# Mutating a nanobody against a DUF6881 domain-containing protein

Target, a DUF6881 domain-containing protein from Gammaproteobacteria: MATYIYSKWHGSPQGSPVEFYSELDNERYEIRKVEVFRDGSYGYADKSNATKSTKLGVVPVPSIEEIAGDPEFDARVITQKQFDEKWQEATSK

Starting nanobody, numbered sequentially along the chain: QLQLVESGGGLVQAGGSMRLSCAASRNLGLLEMGWHRQAPGKQRELVAKINADDTSYADSVKGRFTISRDNTKNTVYLQMNSLKVEDTAVYYCAARFDLTGQTYWGQGTQVTVSS

All structures and outcomes here were predicted rather than measured, and real binding may differ.

## Round 1: N51W and G101E

N51W in CDR2 and G101E in CDR3 gave a poorer predicted binder than the starting design, which remained the template. Neither original residue had a steady target contact, and the mutant could not be placed reliably, so the contacts offered no explanation.

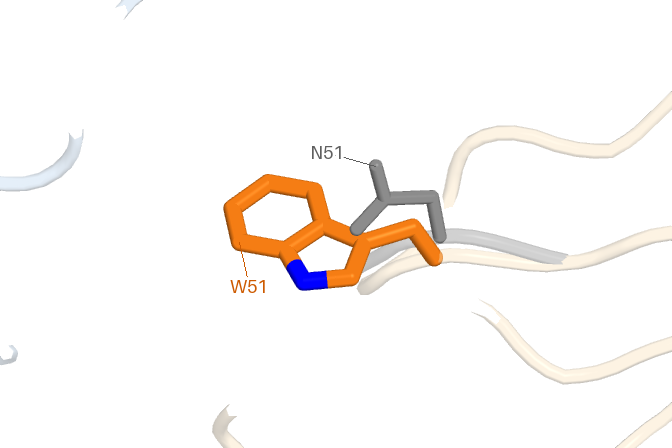
N51W overlaid on the template's pose, with the old side chain gray and the new one orange; target residues, blue in close-ups, were too distant to draw. Here and below, any dashes link polar atoms that lie close in one sampled model; some don't hold up in repeat predictions, and the text doesn't count them.

## Round 2: F97N and L99I

With F97N and L99I in CDR3, predicted affinity decreased. Binder F97 had rested against target E72 and F73, and L99 against target I67 and F73. The mutant's placement was uncertain. Polar asparagine may have suited the aromatic surface poorly, though either mutation could have been responsible.

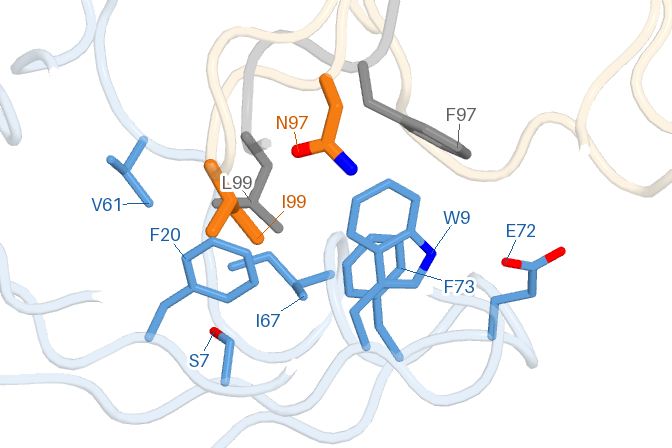
F97N and L99I near target W9, I67, E72 and F73.

## Round 3: R26K, N27D and Y104F

The predicted effect of R26K, N27D and Y104F was negative. In CDR1, R26 had formed salt bridges with target D70 and E72, while N27 grazed target D70 and P71. Binder Y104 had only brushed target W9. No dependable pose emerged, but an aspartate beside that acidic patch might have been repelled.

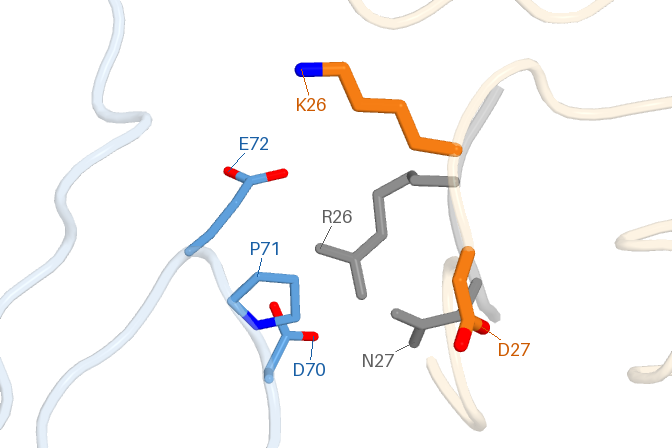
R26K and N27D overlaid on the template's pose, beside target D70, P71 and E72.

## Round 4: F97Y and T100I

The F97Y and T100I mutant was expected to be a weaker binder. Binder T100 had sat against the target's aromatic W9, F20 and F73, with binder F97 sharing F73. The mutations added a hydroxyl at 97 and replaced one with hydrocarbon at 100, but the uncertain pose left the cause open.

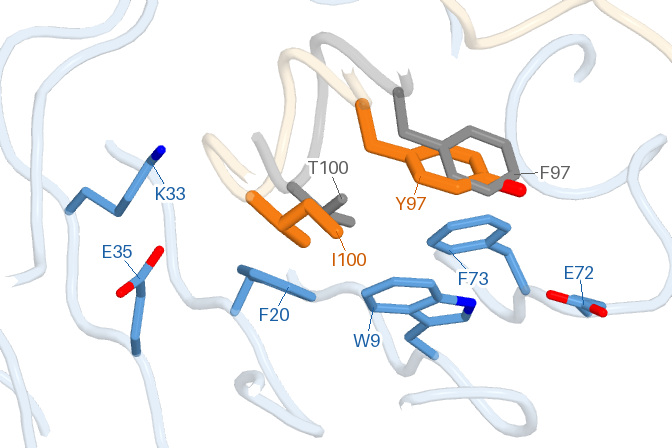
F97Y and T100I among target W9, F20, E72 and F73.

## Round 5: D98V, L99I and Q102V

D98V, L99I and Q102V made a far better predicted binder, which became the template. Binder V98 kept the contact with target V59, and V102 that with target W9. I99 retained target I67 and F73 and added P62, while binder F97 lost target E72. Replacing charged and polar groups with valines probably suited these nonpolar partners, although no mutation could be credited alone.

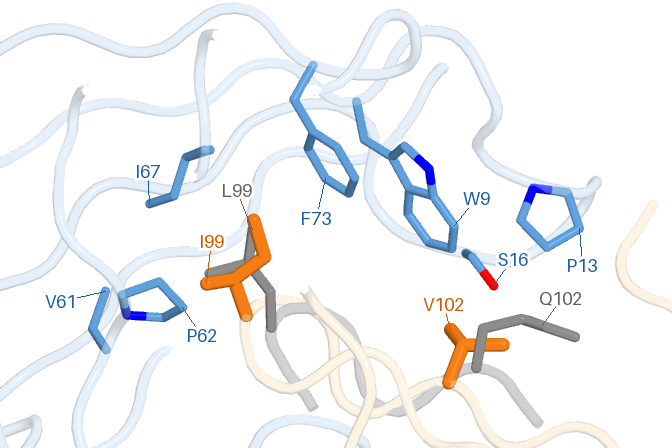
L99I and Q102V with target W9, P62, I67 and F73.

## Round 6: G29T, N51W and F97L

G29T, N51W and F97L left predicted affinity about unchanged and were not kept. Unlike the glycine, binder T29 leaned on target E66. W51 lay against target V59 and P62 and hydrogen-bonded to the P60 backbone, where asparagine had only grazed V59. L97 preserved the contacts with target W9 and F73. Added contact thus brought no net gain.

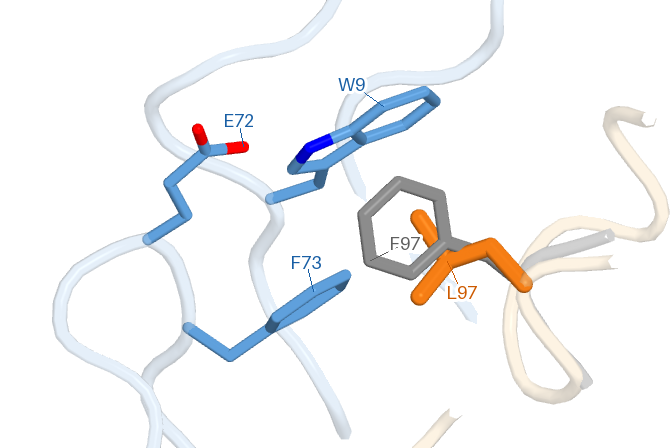
F97L beside target W9, E72 and F73.

## Round 7: L30T and I99L

After L30T and I99L, predicted affinity decreased sharply. Binder L30 had nestled among target P62, E66, I67, D70 and F73, sharing much of that patch with binder I99. The mutant had no reliable placement. Smaller, more polar threonine may have covered the patch poorly, though the reversion at 99 could also have mattered.

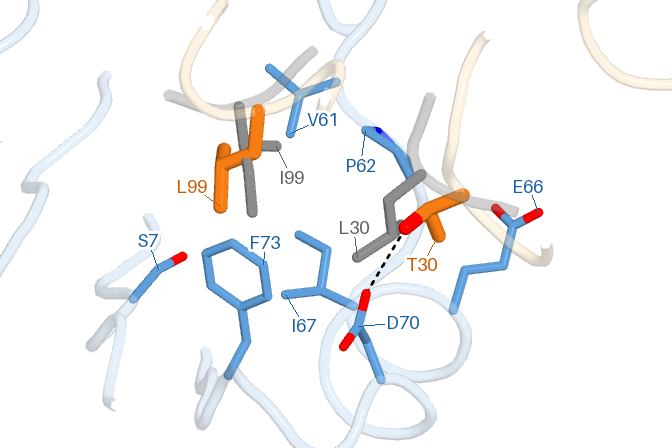
L30T and I99L near target P62, E66, I67, D70 and F73.

## Round 8: N51W and G101E

With N51W and G101E, the modelled interface improved, and both entered the template. The broad ring of binder W51 covered target V59 and P62, and E101 reached target K55, where glycine had made no steady contact. Binder L30 lost target E66. The same pair had been unfavorable in round 1, so its benefit apparently depended on the CDR3 mutations from round 5.

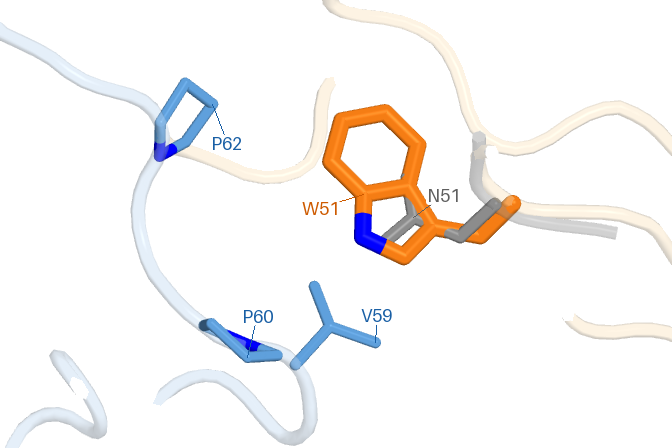
N51W beside target V59, P60 and P62.

## Round 9: R26H and T100F

R26H and T100F produced a far poorer predicted binder. H26 still touched target D70 and E72, but a hydrogen bond to E72 replaced arginine's salt bridges. F100 kept threonine's aromatic partners, while binder I99 lost target P62 and V102 lost target W9. Weaker charge pairing and a loop displaced by the bulky ring were both plausible causes.

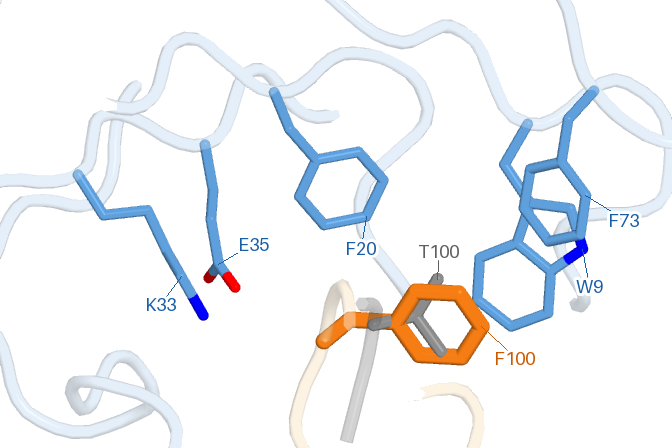
T100F among target W9, F20 and F73.

## Round 10: T100M and E101D

The modelled interface deteriorated greatly with T100M and E101D. Binder M100 held target W9 and F20 but lost F73, and I99 lost target P62. D101 gained a salt bridge with target K55, which seemingly could not offset the disturbed nonpolar packing.

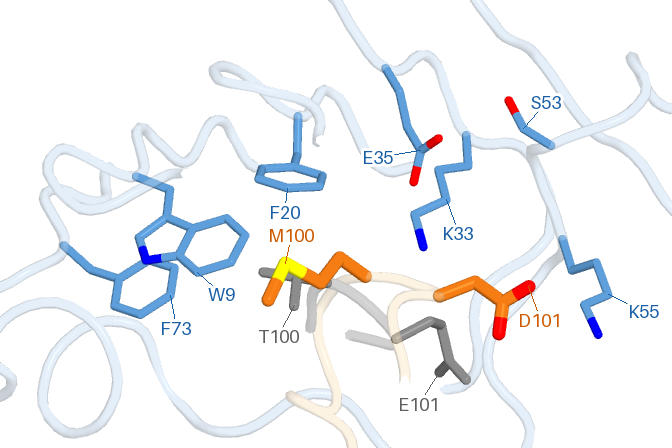
T100M and E101D with target W9, F20, K55 and F73.

## Round 11: E32K, F97Y and T100L

E32K, F97Y and T100L had a strongly negative predicted effect. Binder E32 had only skimmed target V59, whereas F97 and T100 both lay against target W9 and F73. Larger side chains may have crowded these aromatics, but the mutant's pose was too doubtful to tell.

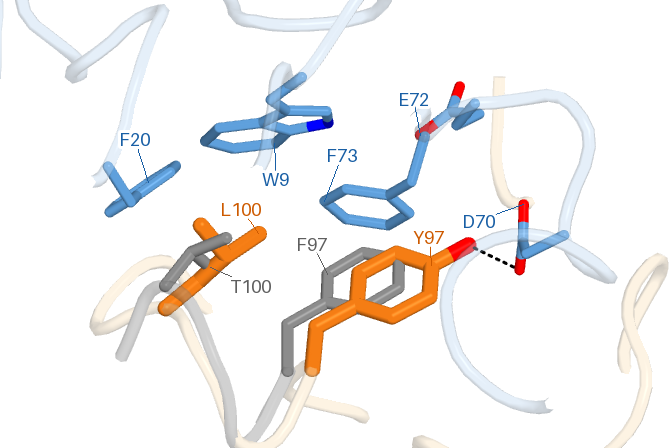
F97Y and T100L near target W9, F20 and F73.

## Round 12: L30F and F97G

With L30F and F97G, the nanobody was expected to be a much weaker binder. Both original residues had touched target F73, and no trustworthy pose remained. Glycine removed the side chain that had also met target W9, while phenylalanine may have fitted poorly beside target P62 and I67.

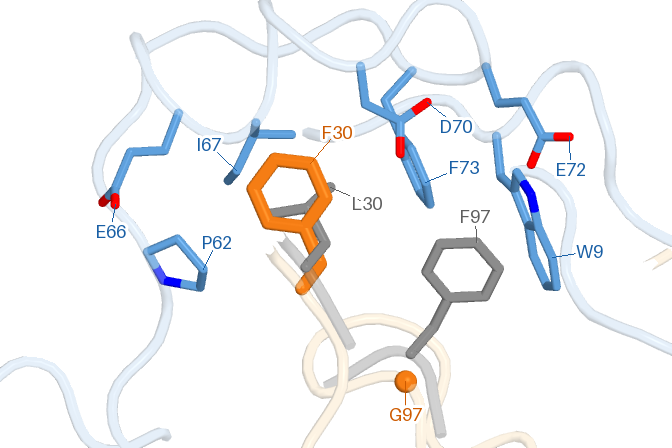
L30F and F97G with target W9, P62, I67 and F73.

## Round 13: L30N, E32L and I99M

Predicted affinity decreased with L30N, E32L and I99M. Binder N30 only skimmed the patch leucine had filled, and L32 found no steady partner. M99 met target S7, F20 and V61 instead of P62, I67 and F73, which probably left that nonpolar patch poorly covered. Neighboring contacts shifted too, with binder F97 losing target W9 and T100 losing target F20.

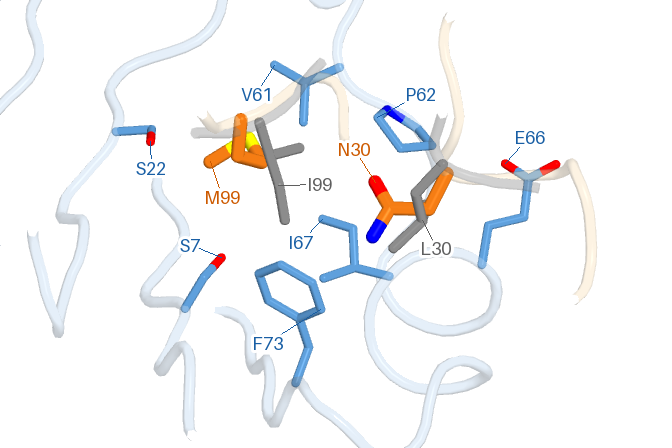
L30N and I99M near target S7, V61, P62, I67 and F73.

## Round 14: R96K and T100V

R96K and T100V yielded a poorer predicted binder. K96 lost arginine's light touch on target V58 and V59, while V100 kept target W9, F20 and F73. Valine is close to threonine in shape, so the hydroxyl may have mattered, but so might the arginine.

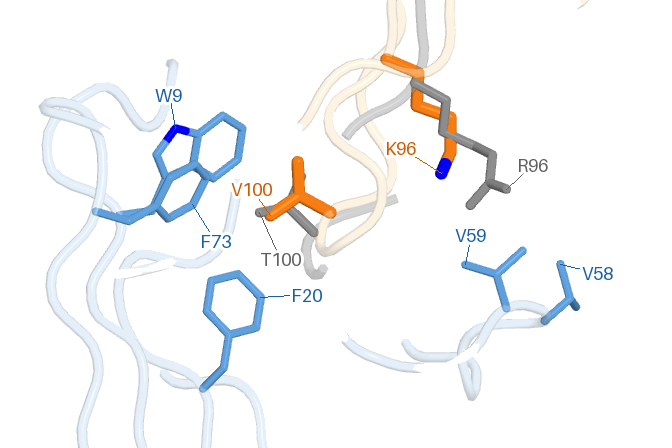
R96K and T100V with target W9, F20, V58, V59 and F73.

## Round 15: L30M and W51I

L30M and W51I decreased predicted affinity steeply. Binder L30 and W51 had both bordered target P62, and the mutant could not be positioned with confidence. Isoleucine lacks tryptophan's flat face and methionine is more flexible than leucine, so either might have loosened the fit.

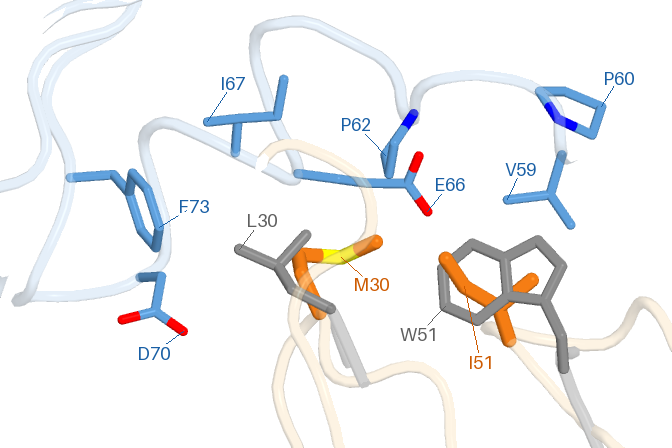
L30M and W51I around target V59, P62, I67 and F73.

## Round 16: N27Y and F97E

Under N27Y and F97E, the modelled interface deteriorated severely. Binder Y27 made fuller contact with target D70, but E97 lost target W9, keeping only F73. Binder I99 exchanged target P62 for F20. Placing a carboxylate against an aromatic surface was a likely cost.

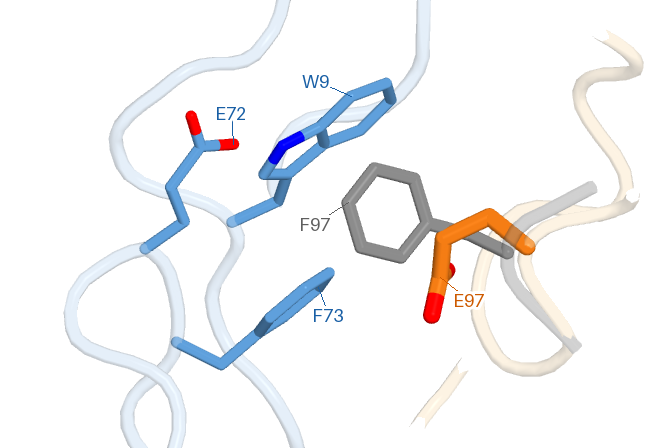
F97E beside target W9, E72 and F73.

## Round 17: E32L and F97L

E32L and F97L increased predicted affinity and were carried into the template. Binder L32 settled against target V59, which glutamate had only brushed, and L97 kept target W9 and F73. Leucine plausibly suited the nonpolar V59 better, though neither mutation was tested alone.

Elsewhere, binder R96 gained target V58 while nearing the like-charged K55, and I99 traded target P62 for F20. Binder R26 lost its bridge to target E72, and V98 lost target V59.

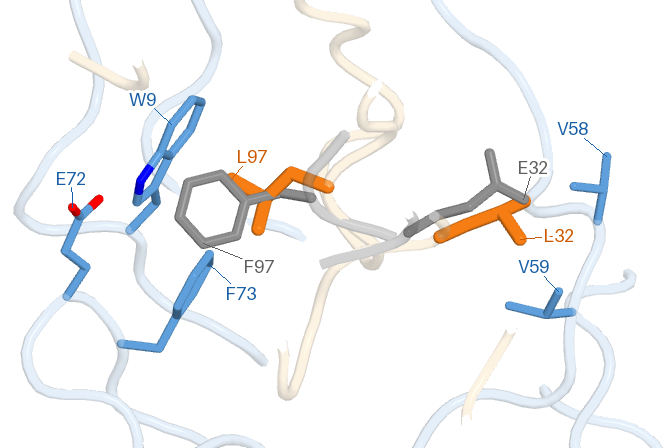
E32L and F97L with target W9, V59 and F73.

## Round 18: R96L and E101Q

The predicted effect of R96L and E101Q was negative. The mutations removed like-charge pairings of binder R96 with target K55 and binder E101 with target E30. However, L96 lost the hydrogen bond to the target's L56 backbone and most contact with V58, while Q101 kept target K55 but lost L56 and G57. Those interactions apparently outweighed any repulsion.

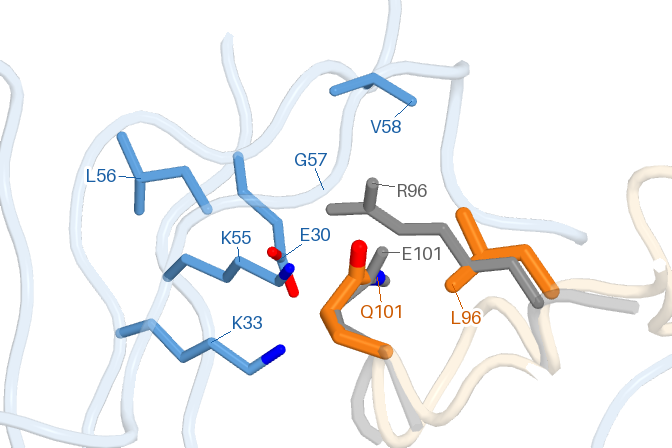
R96L and E101Q near target E30, K55, L56, G57 and V58.

## Round 19: L97V and I99F

L97V and I99F gave a far poorer predicted binder. The shorter V97 no longer reached target W9. F99 kept isoleucine's contacts, including a backbone hydrogen bond to target K33, and added target S7 and F73. Its bulk may have shifted the nanobody, since binder L32 lost target V59 and R96 lost target V58.

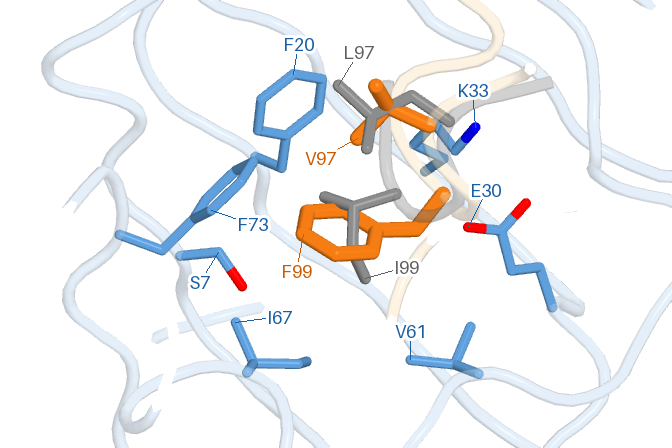
L97V and I99F among target S7, F20, K33, V61, I67 and F73.

## The final design

The best design was the round 17 template, a far better predicted binder than the start, with a confidently modelled interface. It carried E32L, N51W, F97L, D98V, L99I, G101E and Q102V.

Final sequence: QLQLVESGGGLVQAGGSMRLSCAASRNLGLLLMGWHRQAPGKQRELVAKIWADDTSYADSVKGRFTISRDNTKNTVYLQMNSLKVEDTAVYYCAARLVITEVTYWGQGTQVTVSS

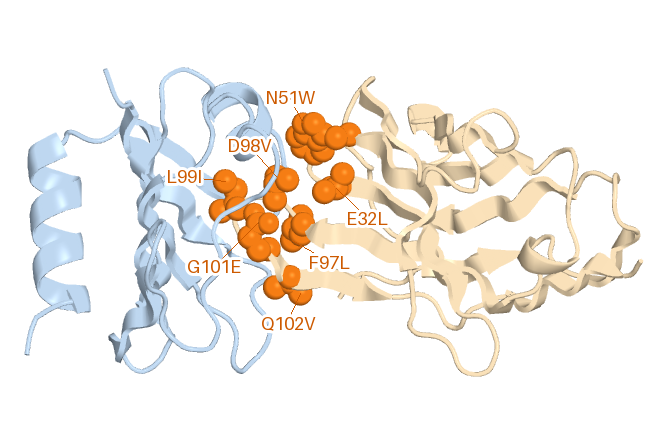
The final complex, with the target pale blue, the binder pale orange and the mutated side chains as orange spheres.

## What this target wanted from a binder

The predictions favored a CDR3 with moderately sized, mostly nonpolar side chains: L97 on target W9 and F73, V98 on P62, I99 on F20, V61 and I67, T100 among W9, F20 and F73, and V102 on W9. Binder L30 covered target P62, I67 and F73, while binder L32 and the broad W51 met target V59.

Around this core, the predictions favored charged residues: binder R26 bridging to target D70, R96 hydrogen-bonding to the target's L56 backbone, and E101 lying along target K55 to G57.

They disfavored variants that replaced binder L30 or T100, put methionine or phenylalanine at 99, or placed anything tried except phenylalanine or leucine at 97. Because mutations always came in groups, these preferences were inferences, and some depended on the surrounding sequence.